Mutating a nanobody against the REDY-like protein HapK

The target was the REDY-like protein HapK from Atribacterota.

Target sequence, possibly a single domain: MKQMQVIINLFNLKPGADAEEFKKWSKKVDQRTAPSQKGVYSLKVVELKKNDKGVNYQFAEIIKVLSNEAWEEALKTDEMIEVVKQWGKWGDSSSLVSWYGDLF

Starting nanobody (VHH), numbered sequentially along the chain: QVQLQESGGGLVQAGSSLRLACAATGSISNIVVMGWYRQAPGKQRGMVAIILSSGRTKYADSVKGRFTISRDNAKNTVYLQMNSLKPEDTATYYCHARQILEDGNTAEELEYWGQGTQVTVSS

Folding the sequences together gives this model.
Amino acid sequence: MKQMQVIINLFNLKPGADAEEFKKWSKKVDQRTAPSQKGVYSLKVVELKKNDKGVNYQFAEIIKVLSNEAWEEALKTDEMIEVVKQWGKWGDSSSLVSWYGDLF
Amino acid sequence: QVQLQESGGGLVQAGSSLRLACAATGSISNIVVMGWYRQAPGKQRGMVAIILSSGRTKYADSVKGRFTISRDNAKNTVYLQMNSLKPEDTATYYCHARQILEDGNTAEELEYWGQGTQVTVSS
Repeated sequence: MKQMQVIINLFNLKPGADAEEFKKWSKKVDQRTAPSQKGVYSLKVVELKKNDKGVNYQFAEIIKVLSNEAWEEALKTDEMIEVVKQWGKWGDSSSLVSWYGDLF
Repeated sequence: QVQLQESGGGLVQAGSSLRLACAATGSISNIVVMGWYRQAPGKQRGMVAIILSSGRTKYADSVKGRFTISRDNAKNTVYLQMNSLKPEDTATYYCHARQILEDGNTAEELEYWGQGTQVTVSS
């Protein structure tokens, strides 16, 4: 077994977007499609709650992968291109901030 | 471990239909892809159809419109309905599954193959 890497994405929804519709879609489509890609082990989305520092992000996406390179290849597949397009119905791409690192 | 048991192959005339089945047994949690590949003599094994855990499907161009993959989740079985068969579809058909195993901070992708079932389409 290999040590995983994790992608962390923070983002907001577009003004007026239906958050409950987004969450249903995310569980049924996004979170089930991503792990079917080679080198992608899971995708979970966290609805961020209040913190003491006044954080302005609504969601964190946590993706366990073989490597960042595997994630980049996964994003090129037809399946993931379609999922990213659908995400764009609710997600504000200008708010998206990404990291990756080693899970220890 | 996952075991894949294929069935449904045979010899048929061009234009006929066949339905392949692949039952998955054993430690079947977190199977994220199942599908069918085929290999004719002298050729490399190639994807025919896959079904993702989300239900999304993908097909080789040569079989689009003629073949349909489906899954019965209650039986952990995938099917390949093959219509309008051509001599070019003659091959050994293999069931394939991909499973993710996690243990703490580590993970592994495991791939499983069935024994193969022969499909022969005569002109």

All structures and changes in binding described here were predicted by computation, and none was measured.

1. The mutation N105F, in CDR3, was computed to be neutral relative to its parent, the starting nanobody. Asn105 had made a backbone-to-backbone hydrogen bond with target Met4 and rested against target Leu103 and Phe104. An aromatic ring might seem suited to such hydrophobic neighbours, but the mutant could not be placed reliably on the target, so its contacts remained unknown. The parent was kept.

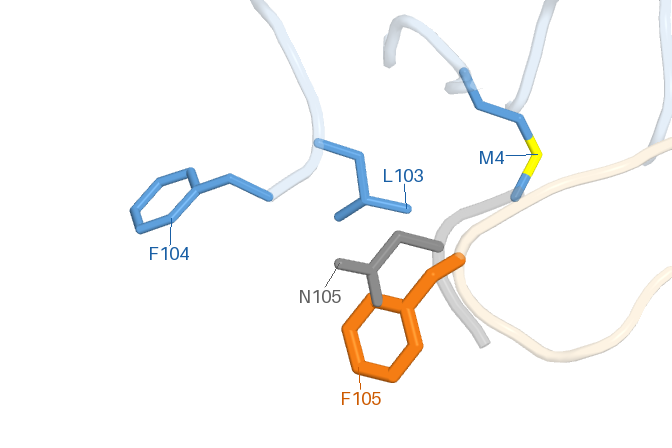
N105F beside target Met4, Leu103 and Phe104, with the old side chain in gray, the new one in orange and target residues in blue. Dashes in these pictures mark polar contacts in a single prediction; a bond that most other predictions lack is treated as absent in the text.

2. K58Q, in CDR2, was computed to be unfavorable and was dropped. Lys58 had formed a salt bridge with Glu79, on a target helix. Glutamine can donate hydrogen bonds but carries no charge, so loss of the ion pair was a plausible cause, although there was no dependable model of the mutant complex to confirm it.

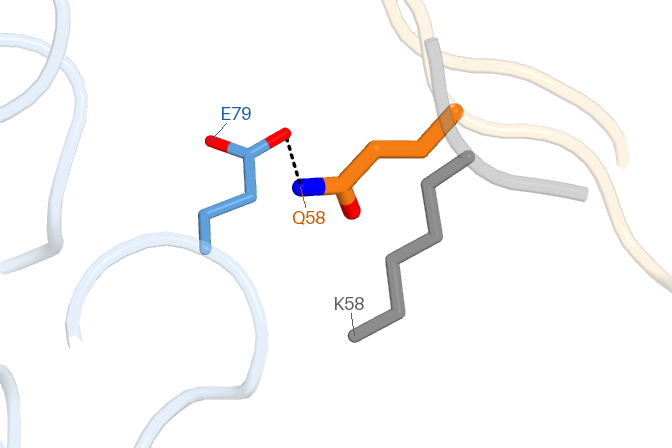
K58Q shown with target Glu79.

3. Together, the CDR2 mutations S54E and K58R were computed to be unfavorable, and neither was kept. In the parent, Ser54 lay against target Arg32 and Lys58 paired with target Glu79. On paper both new side chains complemented those charges, but a salt bridge also needs suitable reach and geometry. The mutant's binding mode was uncertain, and the cost could not be assigned to either mutation.

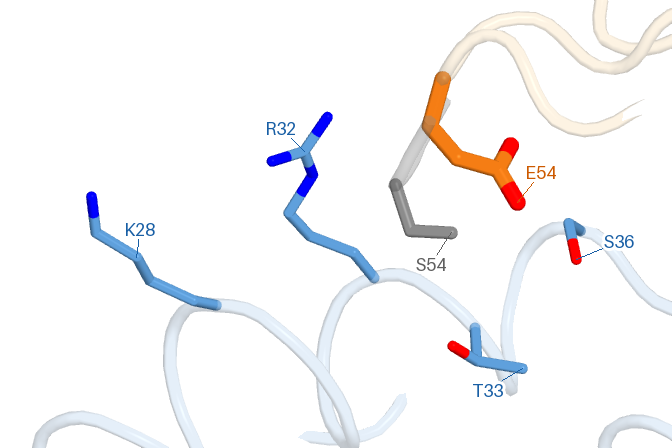
S54E with target Lys28, Arg32, Thr33 and Ser36.

4. The mutant carrying L52S in CDR2 and I100V in CDR3 was computed to be unfavorable, leaving the parent in place. Leu52 had touched target Ser36 and Glu79, and Ile100 had touched target Pro35 and Tyr41. Both mutations shortened a contacting side chain and may have loosened the packing, but no trustworthy structure showed whether they did.

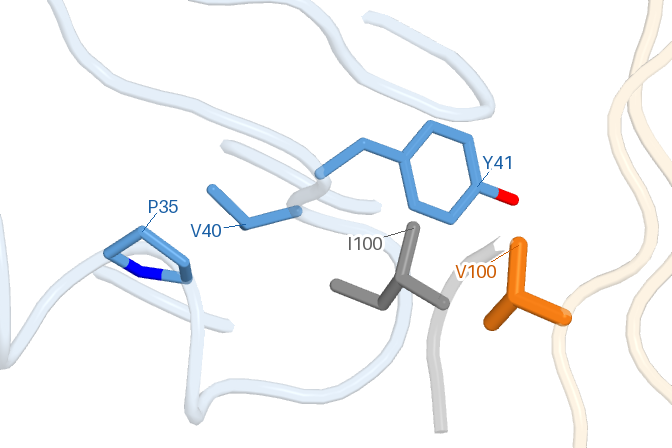
I100V near target Pro35, Val40 and Tyr41.

5. Pairing I100V with N105T gave no appreciable computed change, and the parent stayed. It was unclear whether position 100 still met target Pro35 and Tyr41, or position 105 target Met4, Leu103 and Phe104, because the complex was poorly defined. Tolerance of I100V here suggested that L52S had been the costlier half of mutant 4, unless Thr105 was masking a loss.

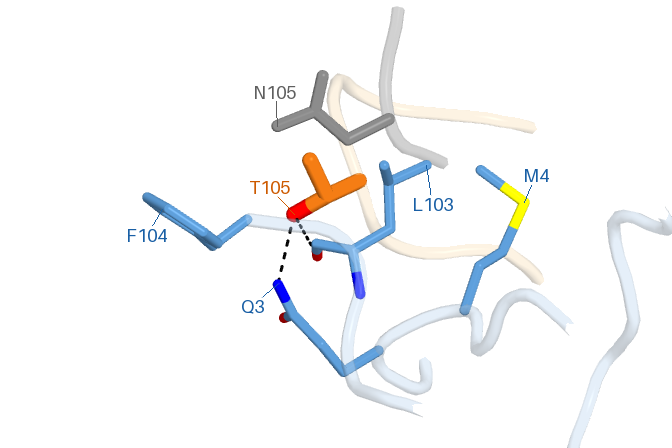
N105T among target Gln3, Met4, Leu103 and Phe104.

6. R56Y in CDR2 and T106Y in CDR3 were jointly computed to be favorable, and this mutant became the parent. Arg56 had leaned on target Glu82, whereas Tyr56 lay against target Glu79. Tyr106 kept the threonine's contacts with target Met1 and Lys2 and added Gln3. Tyrosine offers a broad packing face with a polar tip, which may have suited these partly polar surfaces. Neither mutation was tested alone, so the credit belonged to the pair.

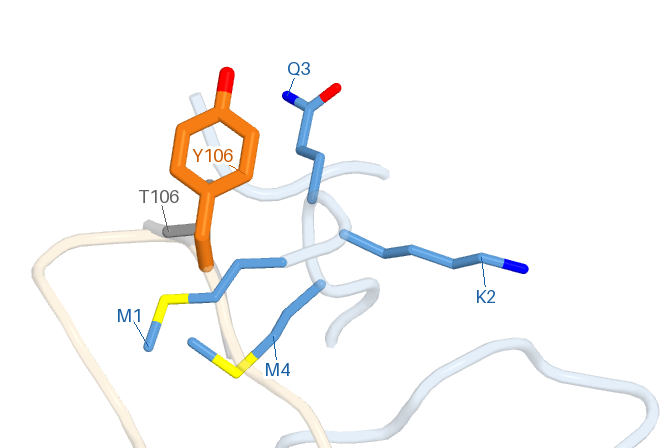
T106Y alongside target Met1, Lys2, Gln3 and Met4.

7. S54E in CDR2 with E108F in CDR3 was computed to be strongly unfavorable and was discarded. In the parent, Ser54 touched target Arg32 and Thr33 and hydrogen-bonded to the latter, while Glu108 lay against target Met1 and bonded to its backbone. No reliable arrangement emerged for the mutant. A phenylalanine side chain cannot make that hydrogen bond, and glutamate may have been too large for the serine's site. S54E had now appeared in two unfavorable mutants, though never alone.

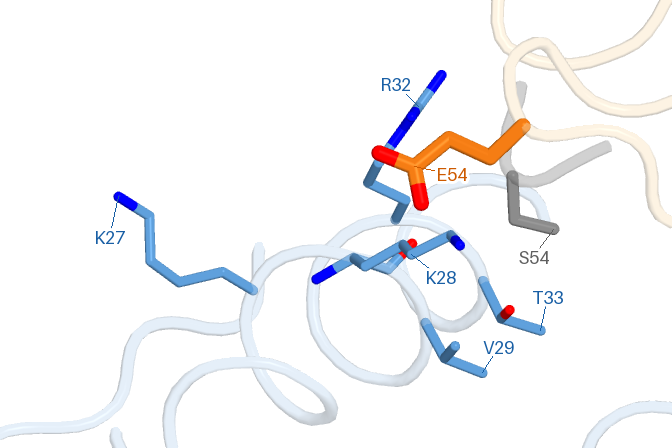
S54E laid onto the parent's pose, near target Lys28, Arg32 and Thr33.

8. The combination of L52K and N105V was computed to be favorable and was carried forward as the parent. Lys52 preserved the leucine's packing against target Ser36 and Glu79 and added a salt bridge to Glu79, as its hydrocarbon stem and charged tip allow. Val105 kept the backbone pairing with target Met4 and presented a nonpolar side chain to target Leu103 and Phe104, giving up the asparagine's hydrogen bond to the Phe104 backbone. Together these changes apparently outweighed losses elsewhere: the contacts of binder Val32 and Val33 with target Ser36, and a hydrogen bond from binder Ser53 to the backbone of target Arg32.

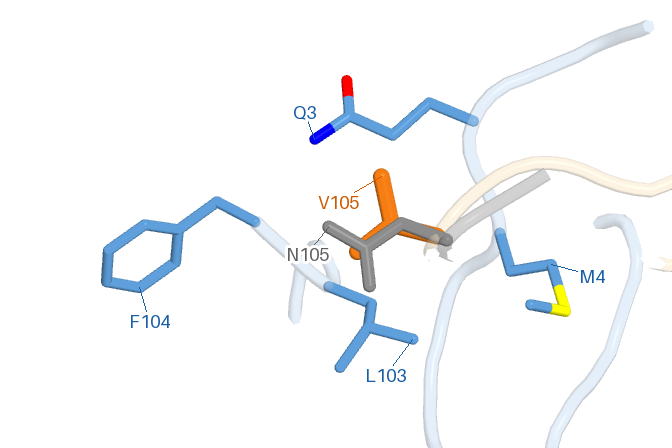
N105V with target Gln3, Met4, Leu103 and Phe104.

9. S54N, combined with the reversion Y106T, was computed to be unfavorable and was not retained. Ser54 had rested on target Arg32 and Thr33; Asn54 still met Arg32 and hydrogen-bonded to Thr33. Thr106 reached target Met1, Lys2 and Gln3 just as the tyrosine had. Nearby, target Lys64 exchanged its salt bridge with binder Glu102 for a hydrogen bond to the backbone of binder Gly104. A smaller packing surface at position 106 may have mattered, but the contacts gave no clear explanation.

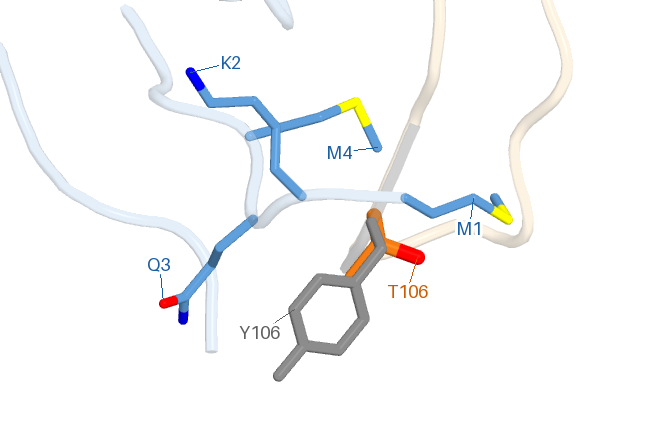
Y106T beside target Met1, Lys2, Gln3 and Met4.

10. For E102I, in CDR3, the computed effect was neutral, so the parent was unchanged. Glu102 had formed a salt bridge with target Lys64, whereas Ile102 only grazed target Met1, Met4 and Tyr41. Losing the ion pair at no evident cost suggested that it contributed little. Exposed salt bridges often do, because water solvates both partners well in the unbound state.

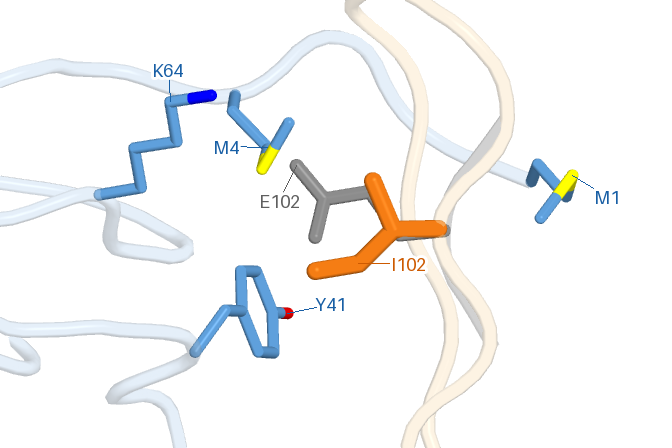
E102I with target Met1, Met4, Tyr41 and Lys64.

11. The CDR3 mutations E102Y and Y106W were computed to be highly unfavorable as a pair and were set aside. Tyr102 replaced the salt bridge to target Lys64 with a hydrogen bond and settled against target Met4 and Tyr41. Trp106 kept the contacts with target Met1, Lys2 and Gln3. Elsewhere, binder Ser53 lost its backbone hydrogen bond to target Arg32, and binder Ala107 and Glu109 lost contact with target Tyr41. The larger rings may have shifted the nanobody, although their own contacts did not explain so large a penalty.

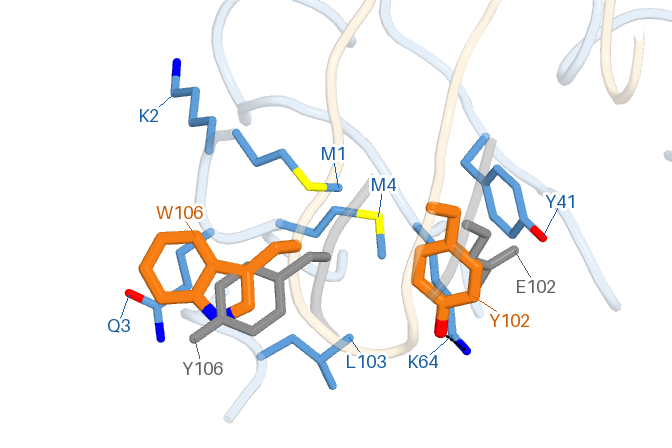
Y106W and E102Y amid target Met1, Lys2, Gln3, Met4, Tyr41 and Lys64.

12. On its own, E108P was computed to be strongly unfavorable, and Glu108 was kept. The glutamate had lain against target Met1, and the mutant's position on the target could not be established. Proline restricts backbone geometry and lacks an amide hydrogen. It may therefore have distorted this stretch of CDR3, where the adjacent Ala107 paired its backbone with that of target Lys2.

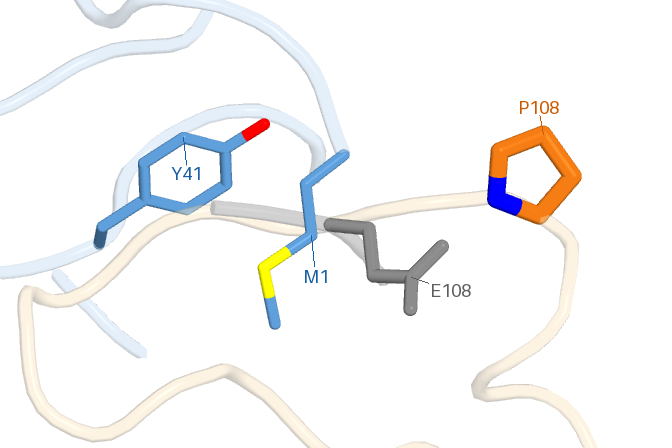
E108P superimposed on the parent's pose, with target Met1 and Tyr41.

13. The mutant with V105M and A107I was computed to be unfavorable and went no further. Met105 reproduced the valine's contacts with target Met4, Leu103 and Phe104. Ile107 retained the alanine's backbone bond to target Lys2 and its packing against Met4 and Tyr41, and also reached target Lys64, Val65 and Leu66. Binder Ile100 gained target Gly39 and Val40 as neighbours, while binder Ser54 parted from target Arg32. One reading was that bulk at position 107 forced a readjustment, although a cost from Met105 could not be excluded.

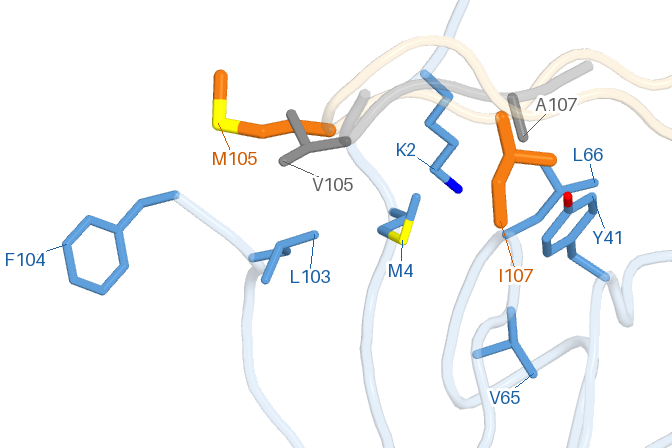
A107I and V105M with target Lys2, Met4, Tyr41, Leu66, Leu103 and Phe104.

14. K52P in CDR2 plus L101Q in CDR3 was computed to be very unfavorable, and both were dropped. Pro52 still touched target Ser36 but lost the lysine's packing and salt bridge with target Glu79. Binder Tyr56 also left Glu79, and binder Ser53 lost its backbone bond to target Arg32. A regained salt bridge from binder Lys58 to Glu79 evidently did not compensate. Position 101 merely brushed target Met1 before and after, so disruption of CDR2 by proline was the likelier cause.

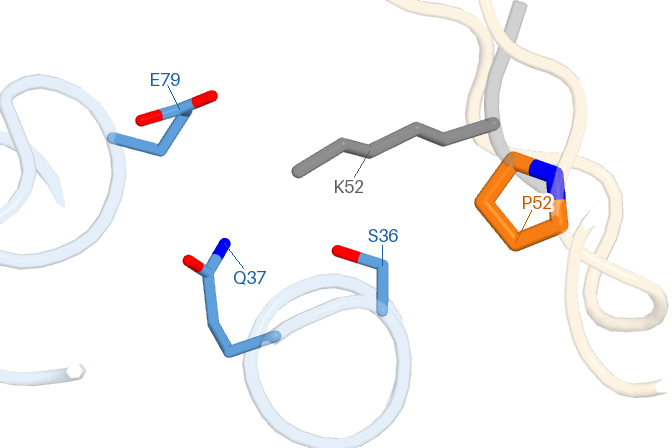
K52P near target Ser36, Gln37 and Glu79.

15. The single mutation A107Y was computed to be strongly unfavorable, and the parent stood. Tyr107 kept the backbone bond to target Lys2 and the contacts with Met4 and Tyr41. It added packing against target Gly39, Val40 and Leu66 and a hydrogen bond to the Val40 backbone. However, binder Ser53, Glu102 and Val105 lost interactions with target Arg32, Lys64 and Leu103, respectively. Alongside mutant 13, this suggested that a large residue here gained local contacts at the expense of the overall fit.

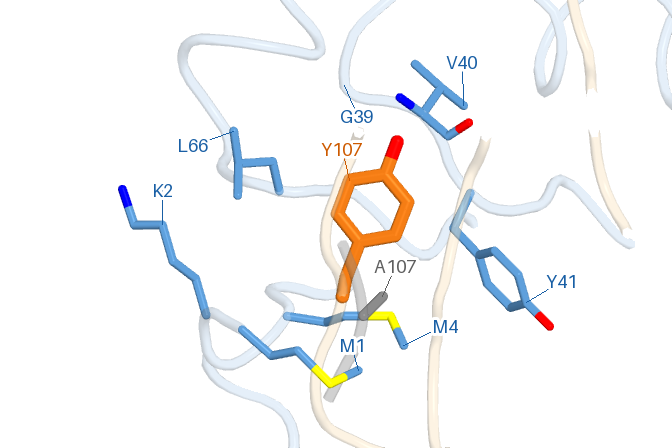
A107Y among target Lys2, Met4, Gly39, Val40, Tyr41 and Leu66.

16. E102V was computed to be favorable, making this mutant the parent. Val102 gave up the salt bridge to target Lys64 and sat against Tyr41, on a target strand. Binder Arg98 gained contact with target Lys38, while binder Ala107 and Glu109 lost theirs with Tyr41. Hydrophobicity alone could not explain the gain, since isoleucine had been neutral. The more compact valine probably fitted against the aromatic ring in a way that isoleucine did not.

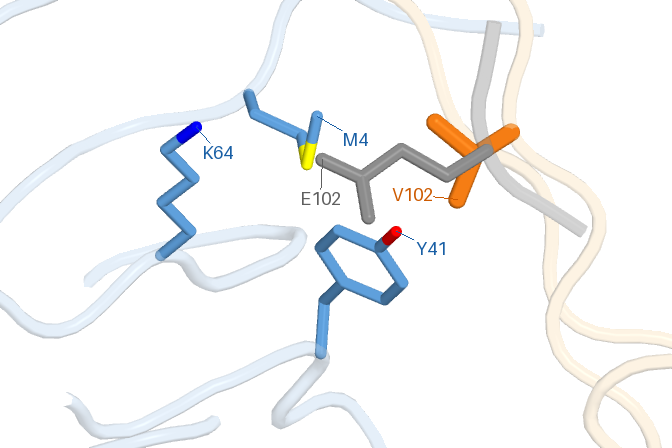
E102V beside target Met4, Tyr41 and Lys64.

17. Taken together, S54N and V102I were computed to be unfavorable, and neither was adopted. Ser54 made only glancing contact in this parent, whereas Asn54 pressed against target Arg32. Ile102 lost the valine's packing and only skimmed target Met1, Met4 and Tyr41, as in mutant 10, while binder Ala107 and Glu109 returned to Tyr41. This agreed with a preference for valine, but S54N had also been part of unfavorable mutant 9 and may have shared the cost.

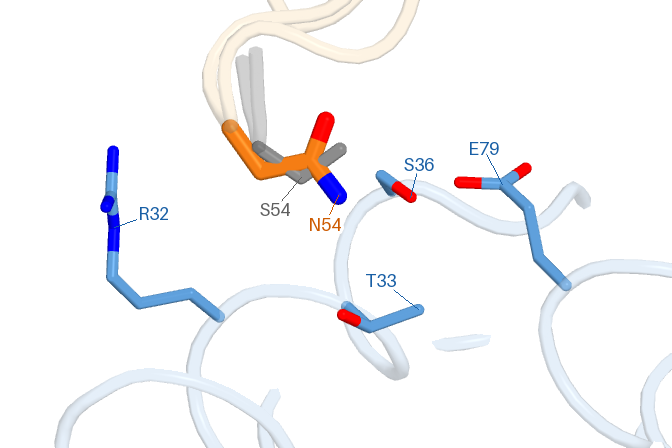
S54N with target Arg32, Thr33, Ser36 and Glu79.

18. E109D, in CDR3, was computed to be highly unfavorable and was rejected. Asp109 preserved the glutamate's hydrogen bond to the backbone of target Gly39 but no longer lay against target Lys38; binder Ala107 regained contact with target Tyr41. The charge was unchanged and the side chain just one methylene shorter, so reach appeared to matter, although the lost contact hardly accounted for the size of the effect.

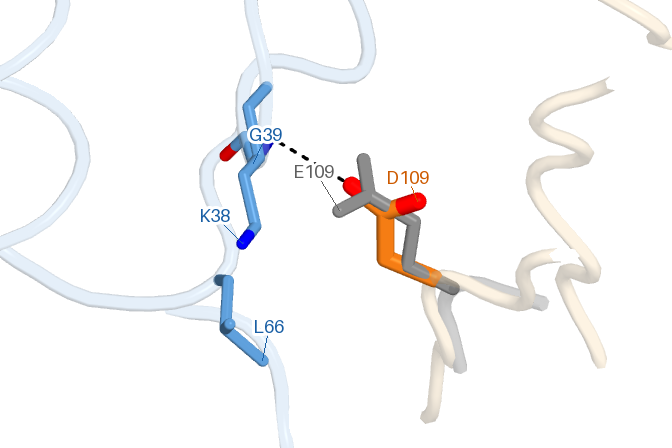
E109D near target Lys38, Gly39 and Leu66.

The best design overall was mutant 16, which carried L52K, R56Y, E102V, N105V and T106Y. Its binding was computed to be far more favorable than that of the starting nanobody, and its interface was predicted with moderate confidence.

Final sequence: QVQLQESGGGLVQAGSSLRLACAATGSISNIVVMGWYRQAPGKQRGMVAIIKSSGYTKYADSVKGRFTISRDNAKNTVYLQMNSLKPEDTATYYCHARQILVDGVYAEELEYWGQGTQVTVSS

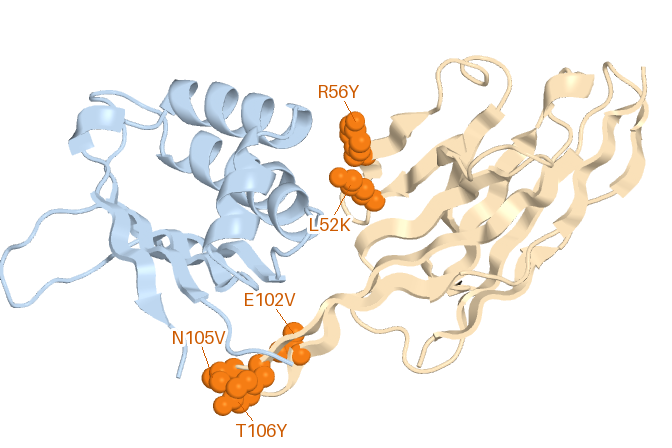
The whole final complex, with the target in pale blue, the binder in pale orange and side chains that differ from the start as orange spheres.

The predictions favored a binder whose CDR3 ran along the first four residues of the target, with binder positions 105 and 107 pairing their backbones with target Met4 and Lys2. The preferred side chains were valine at 105, facing target Leu103 and Phe104, tyrosine at 106, across target Met1 to Gln3, and a small alanine at 107. Binder Asp103 and Glu108 met target Met1. Target Tyr41 was best served by aliphatic residues, isoleucine at 100 and a compact valine at 102. The long side chains of binder Arg98 and Glu109 lay against target Lys38 and reached the backbones of target Ser36 and Gly39, respectively.

In CDR2, the predictions favored a positive charge near target Glu79, supplied by lysine at 52, with tyrosine at 56 packing on the same glutamate. The gains at 52, 56, 105 and 106 came in pairs, so their individual worth was less certain than that of Val102. The predictions disfavored bulk at 107, proline at 108 and a shorter acid at 109. Evidence from double mutants also argued against proline or serine at 52, larger replacements for Ser54, and enlarging 102 and 106 together. Additional contacts were no guarantee of better predicted binding when the surrounding interface had to shift to accommodate them.